Scientist: How does an antibody grip a largely helical surface where acidic, basic and greasy side chains lie close together? That is the problem posed by the carrier domain of tyrocidine synthase 2 from Brevibacillus parabrevis.

The target is: APTTELEQKLVAIWEQILGVSPIGIQDHFFTLGGHSLKAIQLISRIQKECQADVPLRVLFEQPTIQALAAYVEGGE

The starting antibody Fv is: VH: EVQLVQSGAEVKKPGESLKISCKGSGYTFTDHSIGWVRQMPGKGLEWMGIIFIRRSYTRYSPSFQGQVTISADKSITTAYLQWSSLKASDTAMYYCAREELTENGAALDLWGQGTLVTVSS VL: DIVMTQTPLSSPVTLGQPASISCRSSQSLLNVNGVNQVSWLQQRPGQPPRLLIYEASNRFSGVPDRFSGSGAGTDFTLKISRVEAEDVGVYYCMQNLQYPDTFGGGTKVEIK

This is the structural model for those sequences.
Amino acid sequence: APTTELEQKLVAIWEQILGVSPIGIQDHFFTLGGHSLKAIQLISRIQKECQADVPLRVLFEQPTIQALAAYVEGGE
Amino acid sequence: EVQLVQSGAEVKKPGESLKISCKGSGYTFTDHSIGWVRQMPGKGLEWMGIIFIRRSYTRYSPSFQGQVTISADKSITTAYLQWSSLKASDTAMYYCAREELTENGAALDLWGQGTLVTVSS
Amino acid sequence: DIVMTQTPLSSPVTLGQPASISCRSSQSLLNVNGVNQVSWLQQRPGQPPRLLIYEASNRFSGVPDRFSGSGAGTDFTLKISRVEAEDVGVYYCMQNLQYPDTFGGGTKVEIK
């Protein structure tokens, strides 16, 4: 379950992009129906909501909310 | 048909509470977000905040944080804007608008007809 | 907050002639996908705003082709190639790059 404000933002974004709920913070974006177009939409929405620039490669390499939250918080 | 229908005009006194509504129809309400926009008499547009319907996650403009509450009832496909204690300076037209995902971003593609709120003693 | 500055404040136009509205942002509106996140809205007298242009240059469904948007980075333009009577109203730019969304101050288009 999401426990931080950033994780809550990311869950909301993922649920909107993927059209499914609930989504856990360790669920895989691509297993839940994500693909390249939705990944592009996802990173633009993360920029809008979180003001964070997440490269597509980060999502493909570590495709969970937990990993993305760590990336955003770590400034990677 | 795809539309947002807002509740009717309100005339209130300072200190009273108010909850206005925005009902979405003709689309999957939970797949979208609803934003609220204020237009003071004779003035431009001000973004107040947004609710991501599916999880009921809200984001407020800093100017409106703590001044209003945005909420939704998914079962009747309705979003709300509410005040606990109105001020005369809250007199304005209030619009709801749907935020739609585009291929590379987002846009406010559907607007309600507006709710005029008049607050006077 | 991203500041959006519109010019002119008022644009009186002879029927059938072009109109051009400028919008400048306080920072680049280019997003992580390389797309400018700016929209143009029309508000006819007594009506709610409606979307005309999104992502700087994409015409929204049902919007006549006399409306066009252009620009990049911090400078954006809305053009109406031949102003018609129903085009009277106030036009706003808005940035969609980051919350809070912000609007330009508006440009009133009127027939002279």

Colleague: Every structure and binding outcome here is a computed judgment of the interface, with nothing measured. H: and L: mark the binder's heavy and light chains, and unprefixed residues are the target's. Numbering is sequential along each chain. Each design is built on the best so far, the incumbent, and compared with it.

Scientist: True or false: leucine in place of H:Phe52, with serine in place of L:Val32, outperforms the start.

Colleague: False, they are predicted to tie, so the start stays. In CDR-H2, leucine still touches Ala12 but loses Arg45. In CDR-L1, serine trades packing against Ile43 and Gln47 for hydrogen bonds to Gln47 and Asp53. Gains and losses may cancel.

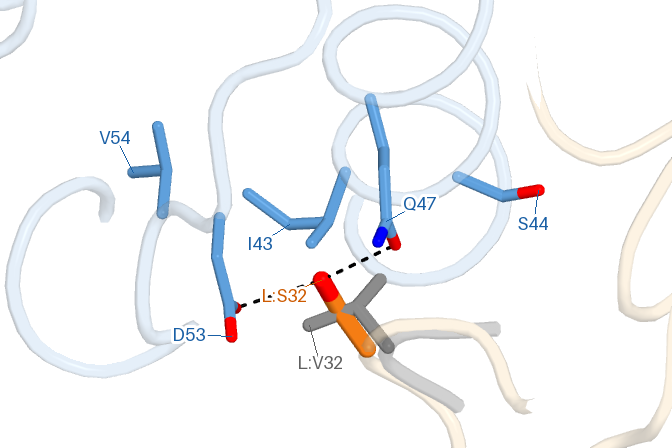
Serine (new, orange) in place of L:Val32 (old, gray), with target residues including Ile43, Gln47 and Asp53 in blue. Dashes in these pictures mark polar contacts in a single prediction; the text counts only contacts that most of the models share.

Scientist: Rank serine in place of L:Asn31 against the incumbent.

Colleague: They look equivalent in the prediction, so asparagine stays. This CDR-L1 residue only grazes Ser44 and Gln47, and serine still grazes Gln47, so little seems to depend on it.

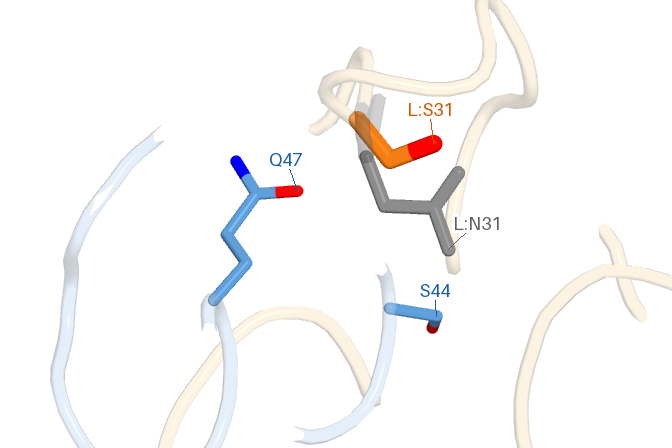
Serine in place of L:Asn31, near Ser44 and Gln47.

Scientist: With isoleucine in place of H:Phe52, does the antibody bind less or more avidly?

Colleague: More avidly, as modelled, making this the incumbent. The ring rests against Ala12 and Arg45, whereas the smaller, branched isoleucine leans on Gln16. H:Tyr57 also loses its hydrogen bond to Glu49, so the contacts don't readily explain the gain.

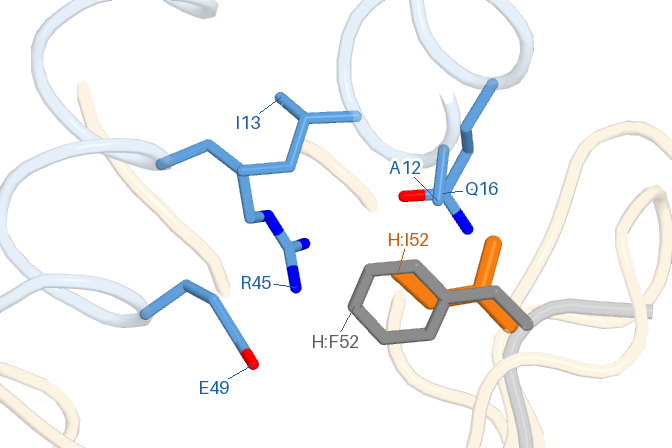
Isoleucine in place of H:Phe52, with Ala12, Gln16 and Arg45.

Scientist: With histidine in place of L:Tyr99, does it hold on as well as before?

Colleague: Just as well, by prediction, so tyrosine stays. Either ring at this CDR-L3 position lies against Lys48 and Glu49, with the same backbone hydrogen bonds. Histidine swaps a hydrogen bond to Arg45 for one to Glu49, apparently an even trade.

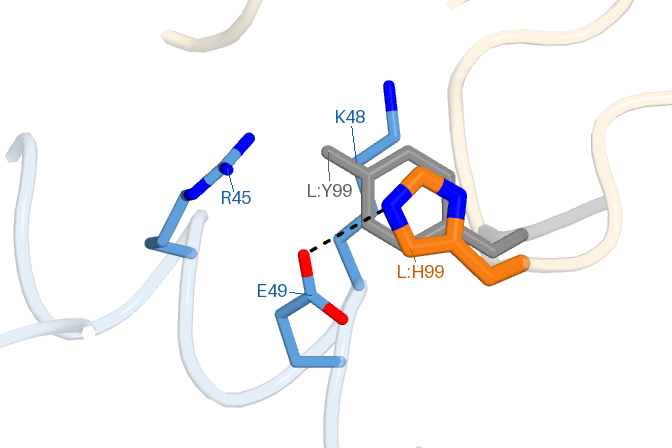
Histidine in place of L:Tyr99, beside Arg45, Lys48 and Glu49.

Scientist: Does threonine in place of H:Arg55 make the binder less sticky?

Colleague: Yes, it is predicted to be less sticky, and is dropped. This CDR-H2 arginine lies along Val11 and Ala12 and forms a salt bridge with Glu15. Short, neutral threonine retains only Ala12, and CDR-H1 hydrogen bonds to Gln16 rearrange. Either change could contribute.

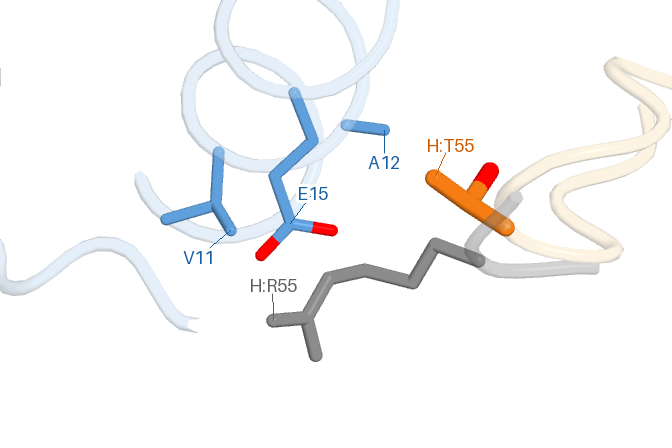
Threonine in place of H:Arg55, with Val11, Ala12 and Glu15.

Scientist: Evaluate the effect of threonine in place of H:Asp31.

Colleague: Computed affinity decreases, so aspartate stays. Both residues merely skim the target around Gln16 from CDR-H1. Neighboring H:His32 loses its backbone hydrogen bond to Gln16, so the cost may be indirect.

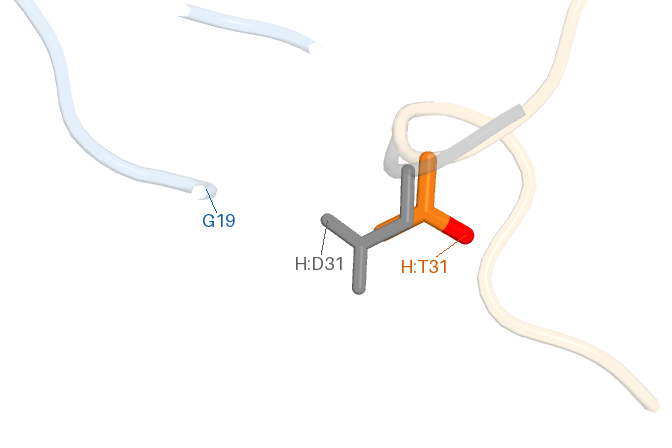
Threonine in place of H:Asp31, near Gly19.

Scientist: True or false: phenylalanine in place of H:Ile52, with arginine in place of L:Gln98, beats the incumbent.

Colleague: False, the prediction is a tie, and neither is kept. The restored ring touches Ala12, Ile13, Gln16 and Glu49. Arginine replaces packing against Gln51 with a hydrogen bond, while its CDR-L3 neighbors lose backbone bonds to Lys48. The mutations' effects cannot be separated.

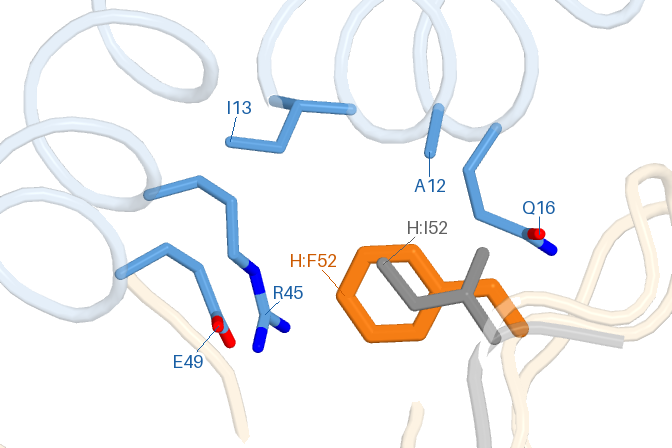
Phenylalanine in place of H:Ile52, with Ala12, Ile13, Gln16 and Glu49.

Scientist: Which binds more strongly, the incumbent or a design with glutamate in place of L:Tyr99?

Colleague: The incumbent is predicted to, and it stays. Glutamate preserves this position's backbone bonds but loses the hydrogen bond to Arg45 and puts negative charge beside Glu49. Repulsion is a plausible cause, since histidine is tolerated here.

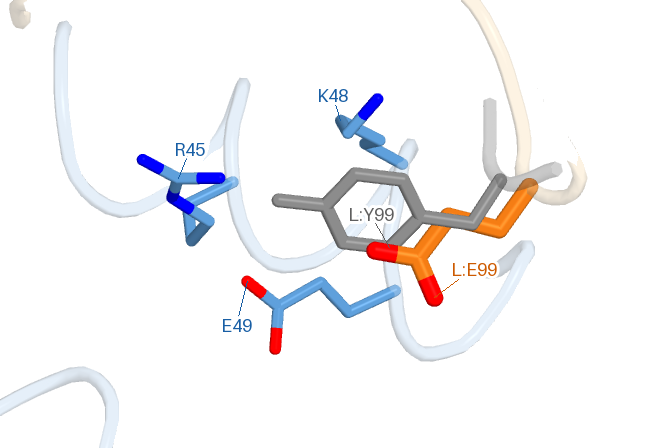
Glutamate in place of L:Tyr99, beside Arg45, Lys48 and Glu49.

Scientist: Take alanine in place of H:Arg55 and arginine in place of L:Tyr99. Is binding less or more avid?

Colleague: More avid, as computed, and both mutations enter the incumbent. The new arginine lies against Lys48 and Glu49 and forms a salt bridge with Glu49, despite the nearby positive charges of Arg45 and Lys48. Alanine touches only Ala12, giving up the Glu15 bridge as threonine does. The Glu49 pairing may outweigh that loss, but neither mutation is seen alone.

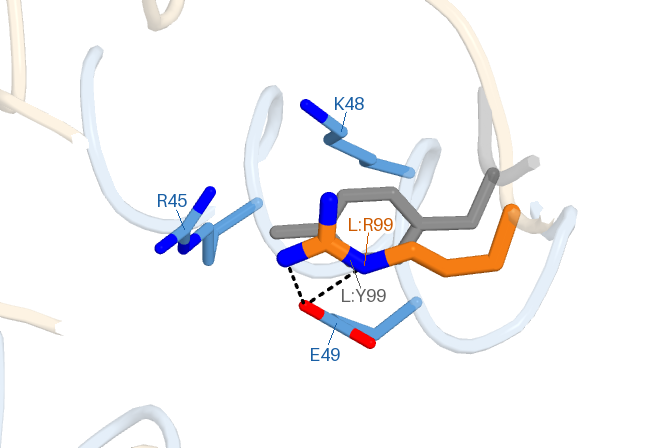
Arginine in place of L:Tyr99, beside Arg45, Lys48 and Glu49.

Scientist: Does it hold on as well with glutamate in place of H:Leu101 and serine in place of H:Gly105?

Colleague: No, its modelled hold weakens, so both CDR-H3 mutations are dropped. Leucine nestles against Gln16, Ile17 and Arg45. Glutamate adds a hydrogen bond to Gln16 and a salt bridge to Arg45, while serine, like glycine, hardly reaches Ser44. However, H:Glu99 loses its bridge to Lys48. That loss, the cost of stripping water from a carboxylate, or reduced loop flexibility could outweigh the new bonds.

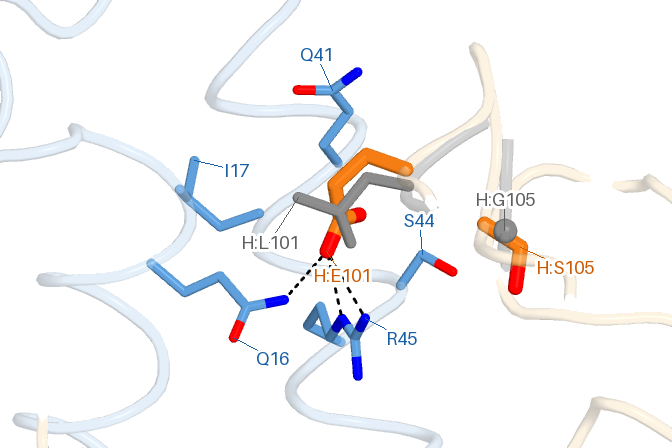
Glutamate in place of H:Leu101 and serine in place of H:Gly105, with Gln16, Ile17, Ser44 and Arg45.

Scientist: Is it less sticky with glutamine in place of H:Glu99 and valine in place of L:Asp101?

Colleague: Yes, far less by prediction, so both acids stay. In the incumbent, H:Glu99 forms salt bridges with Arg45 and Lys48, and L:Asp101 with Lys48. Neutralizing both probably leaves this basic patch without partners, though the modelled complex is too uncertain to show new contacts.

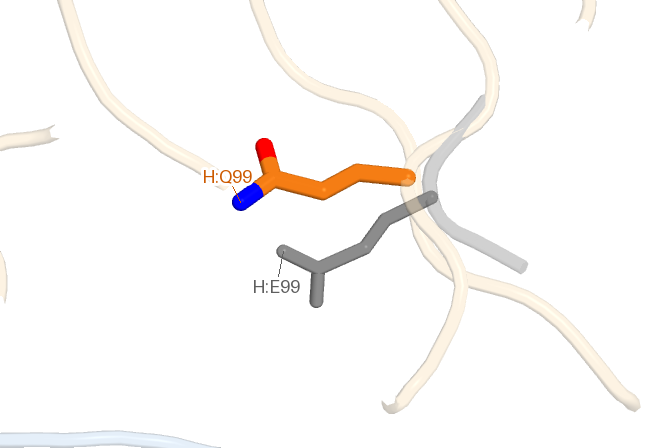
Glutamine in place of H:Glu99, with the old binder laid onto the new pose and no target residue close enough to draw.

Scientist: What do tyrosine in place of H:Arg59 and aspartate in place of L:Leu97 do to affinity?

Colleague: Predicted affinity falls sharply, and neither is kept. The arginine, in CDR-H2, grips Glu49 through a salt bridge and a hydrogen bond to its backbone, while the leucine only brushes Gln47 and Lys48. Losing that grip is a plausible cause, but the design has no reliable placement on the target, and aspartate may share the blame.

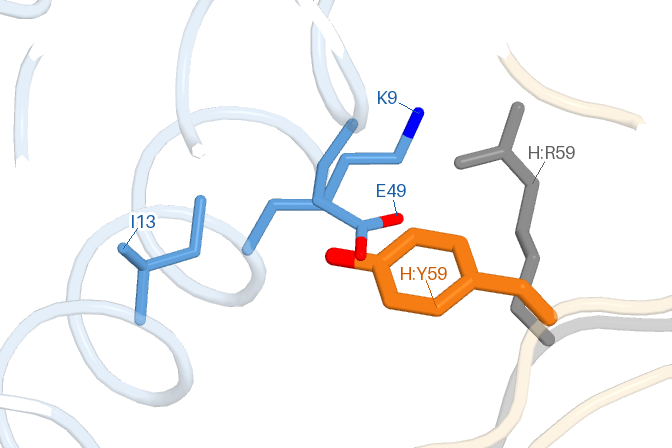
Tyrosine in place of H:Arg59, with Lys9, Ile13 and Glu49.

Scientist: True or false: aspartate in place of H:Ala106 outperforms the incumbent.

Colleague: True in the prediction, and it is carried forward. Alanine in CDR-H3 scarcely reaches Arg45 and Lys48, whereas aspartate forms salt bridges with both. Matching those charges apparently more than repays a few lost contacts, including the backbone bond between L:Arg99 and Lys48.

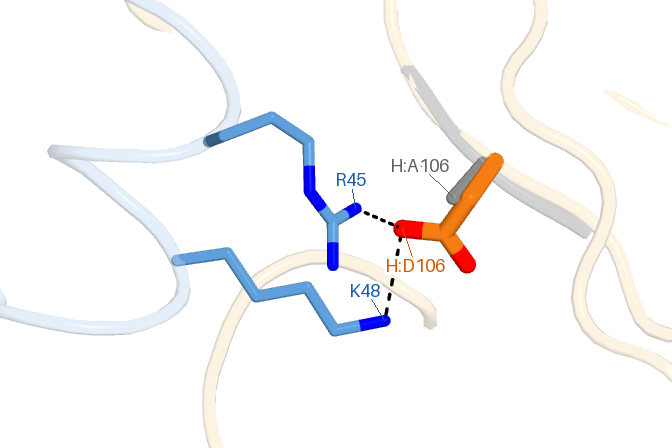
Aspartate in place of H:Ala106, beside Arg45 and Lys48.

Scientist: How does asparagine in place of H:Ser33 rank?

Colleague: Level with the incumbent in computed binding, so serine stays. Both small polar side chains hydrogen-bond to Gln16 from CDR-H1 and seem to do the same job.

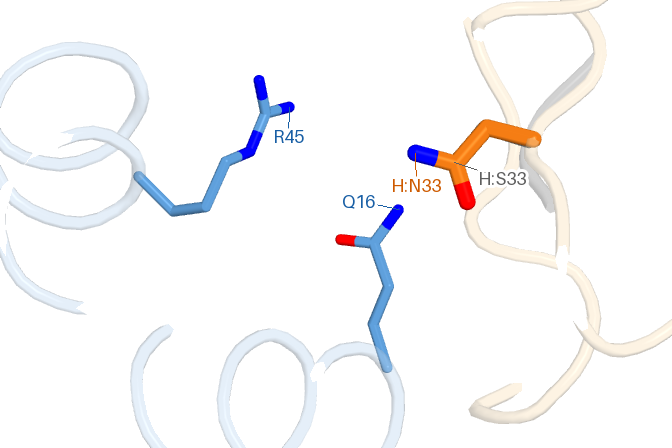
Asparagine in place of H:Ser33, with Gln16 and Arg45.

Scientist: With tyrosine in place of H:Ile52 and glutamate in place of L:Asp101, is binding less or more avid?

Colleague: It is expected to be more avid, and both join the incumbent. Where isoleucine touches only Gln16, tyrosine spans Ala12, Ile13, Gln16, Arg45 and Glu49, hydrogen-bonding to the last two. Its hydroxyl, which phenylalanine lacks, seems suited to a greasy patch with a charged rim. The longer glutamate preserves the Lys48 salt bridge and may also contribute.

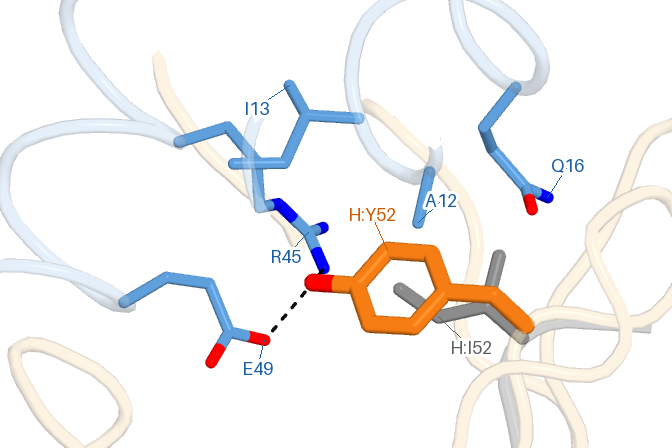
Tyrosine in place of H:Ile52, with Ala12, Ile13, Gln16, Arg45 and Glu49.

Scientist: Does it still hold on as well with isoleucine in place of both L:Asn58 and L:Arg99?

Colleague: No, less well as modelled, so the incumbent stays. Neither residue at L:58, in CDR-L2, makes lasting contact with the target. L:Ile99 still touches Lys48 but loses both packing and the salt bridge with Glu49, which seems the likelier cause.

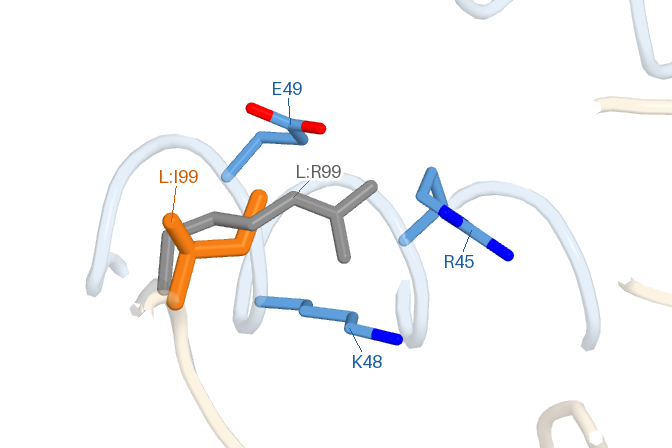
Isoleucine in place of L:Arg99, with Arg45, Lys48 and Glu49.

Scientist: Which design is best overall?

Colleague: The one carrying H:Tyr52, H:Ala55, H:Asp106, L:Arg99 and L:Glu101, which is predicted to bind far better than the start.

Its sequence is: VH: EVQLVQSGAEVKKPGESLKISCKGSGYTFTDHSIGWVRQMPGKGLEWMGIIYIRASYTRYSPSFQGQVTISADKSITTAYLQWSSLKASDTAMYYCAREELTENGDALDLWGQGTLVTVSS VL: DIVMTQTPLSSPVTLGQPASISCRSSQSLLNVNGVNQVSWLQQRPGQPPRLLIYEASNRFSGVPDRFSGSGAGTDFTLKISRVEAEDVGVYYCMQNLQRPETFGGGTKVEIK

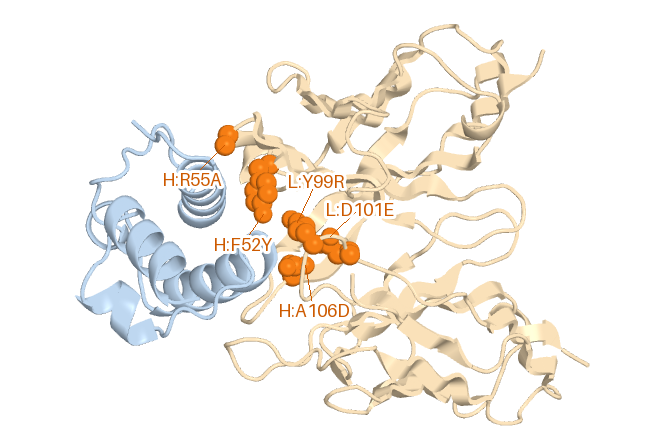
The final complex, with the target pale blue, the binder pale orange and side chains that differ from the start as orange spheres.

Scientist: So what does this target want from a binder?

Colleague: The predictions favor charges matched residue by residue: acids at H:99, H:106 and L:101 for the Arg45 and Lys48 patch, and arginines at H:59 and L:99 for adjacent Glu49. The favored design also has tyrosine at H:52, combining packing with hydrogen bonds, a small polar residue at H:33, and nonpolar contacts from H:Leu101 to Ile17 and L:Val32 to Ile43. Several of these preferences rest on paired mutations, so individual credit is uncertain.

The predictions disfavor an acid at L:99, threonine at H:31 or H:55, and extra salt bridges bought by replacing H:Leu101 along with H:Gly105. Above all, they warn against neutralizing H:99 and L:101 together, or combining tyrosine at H:59 with aspartate at L:97.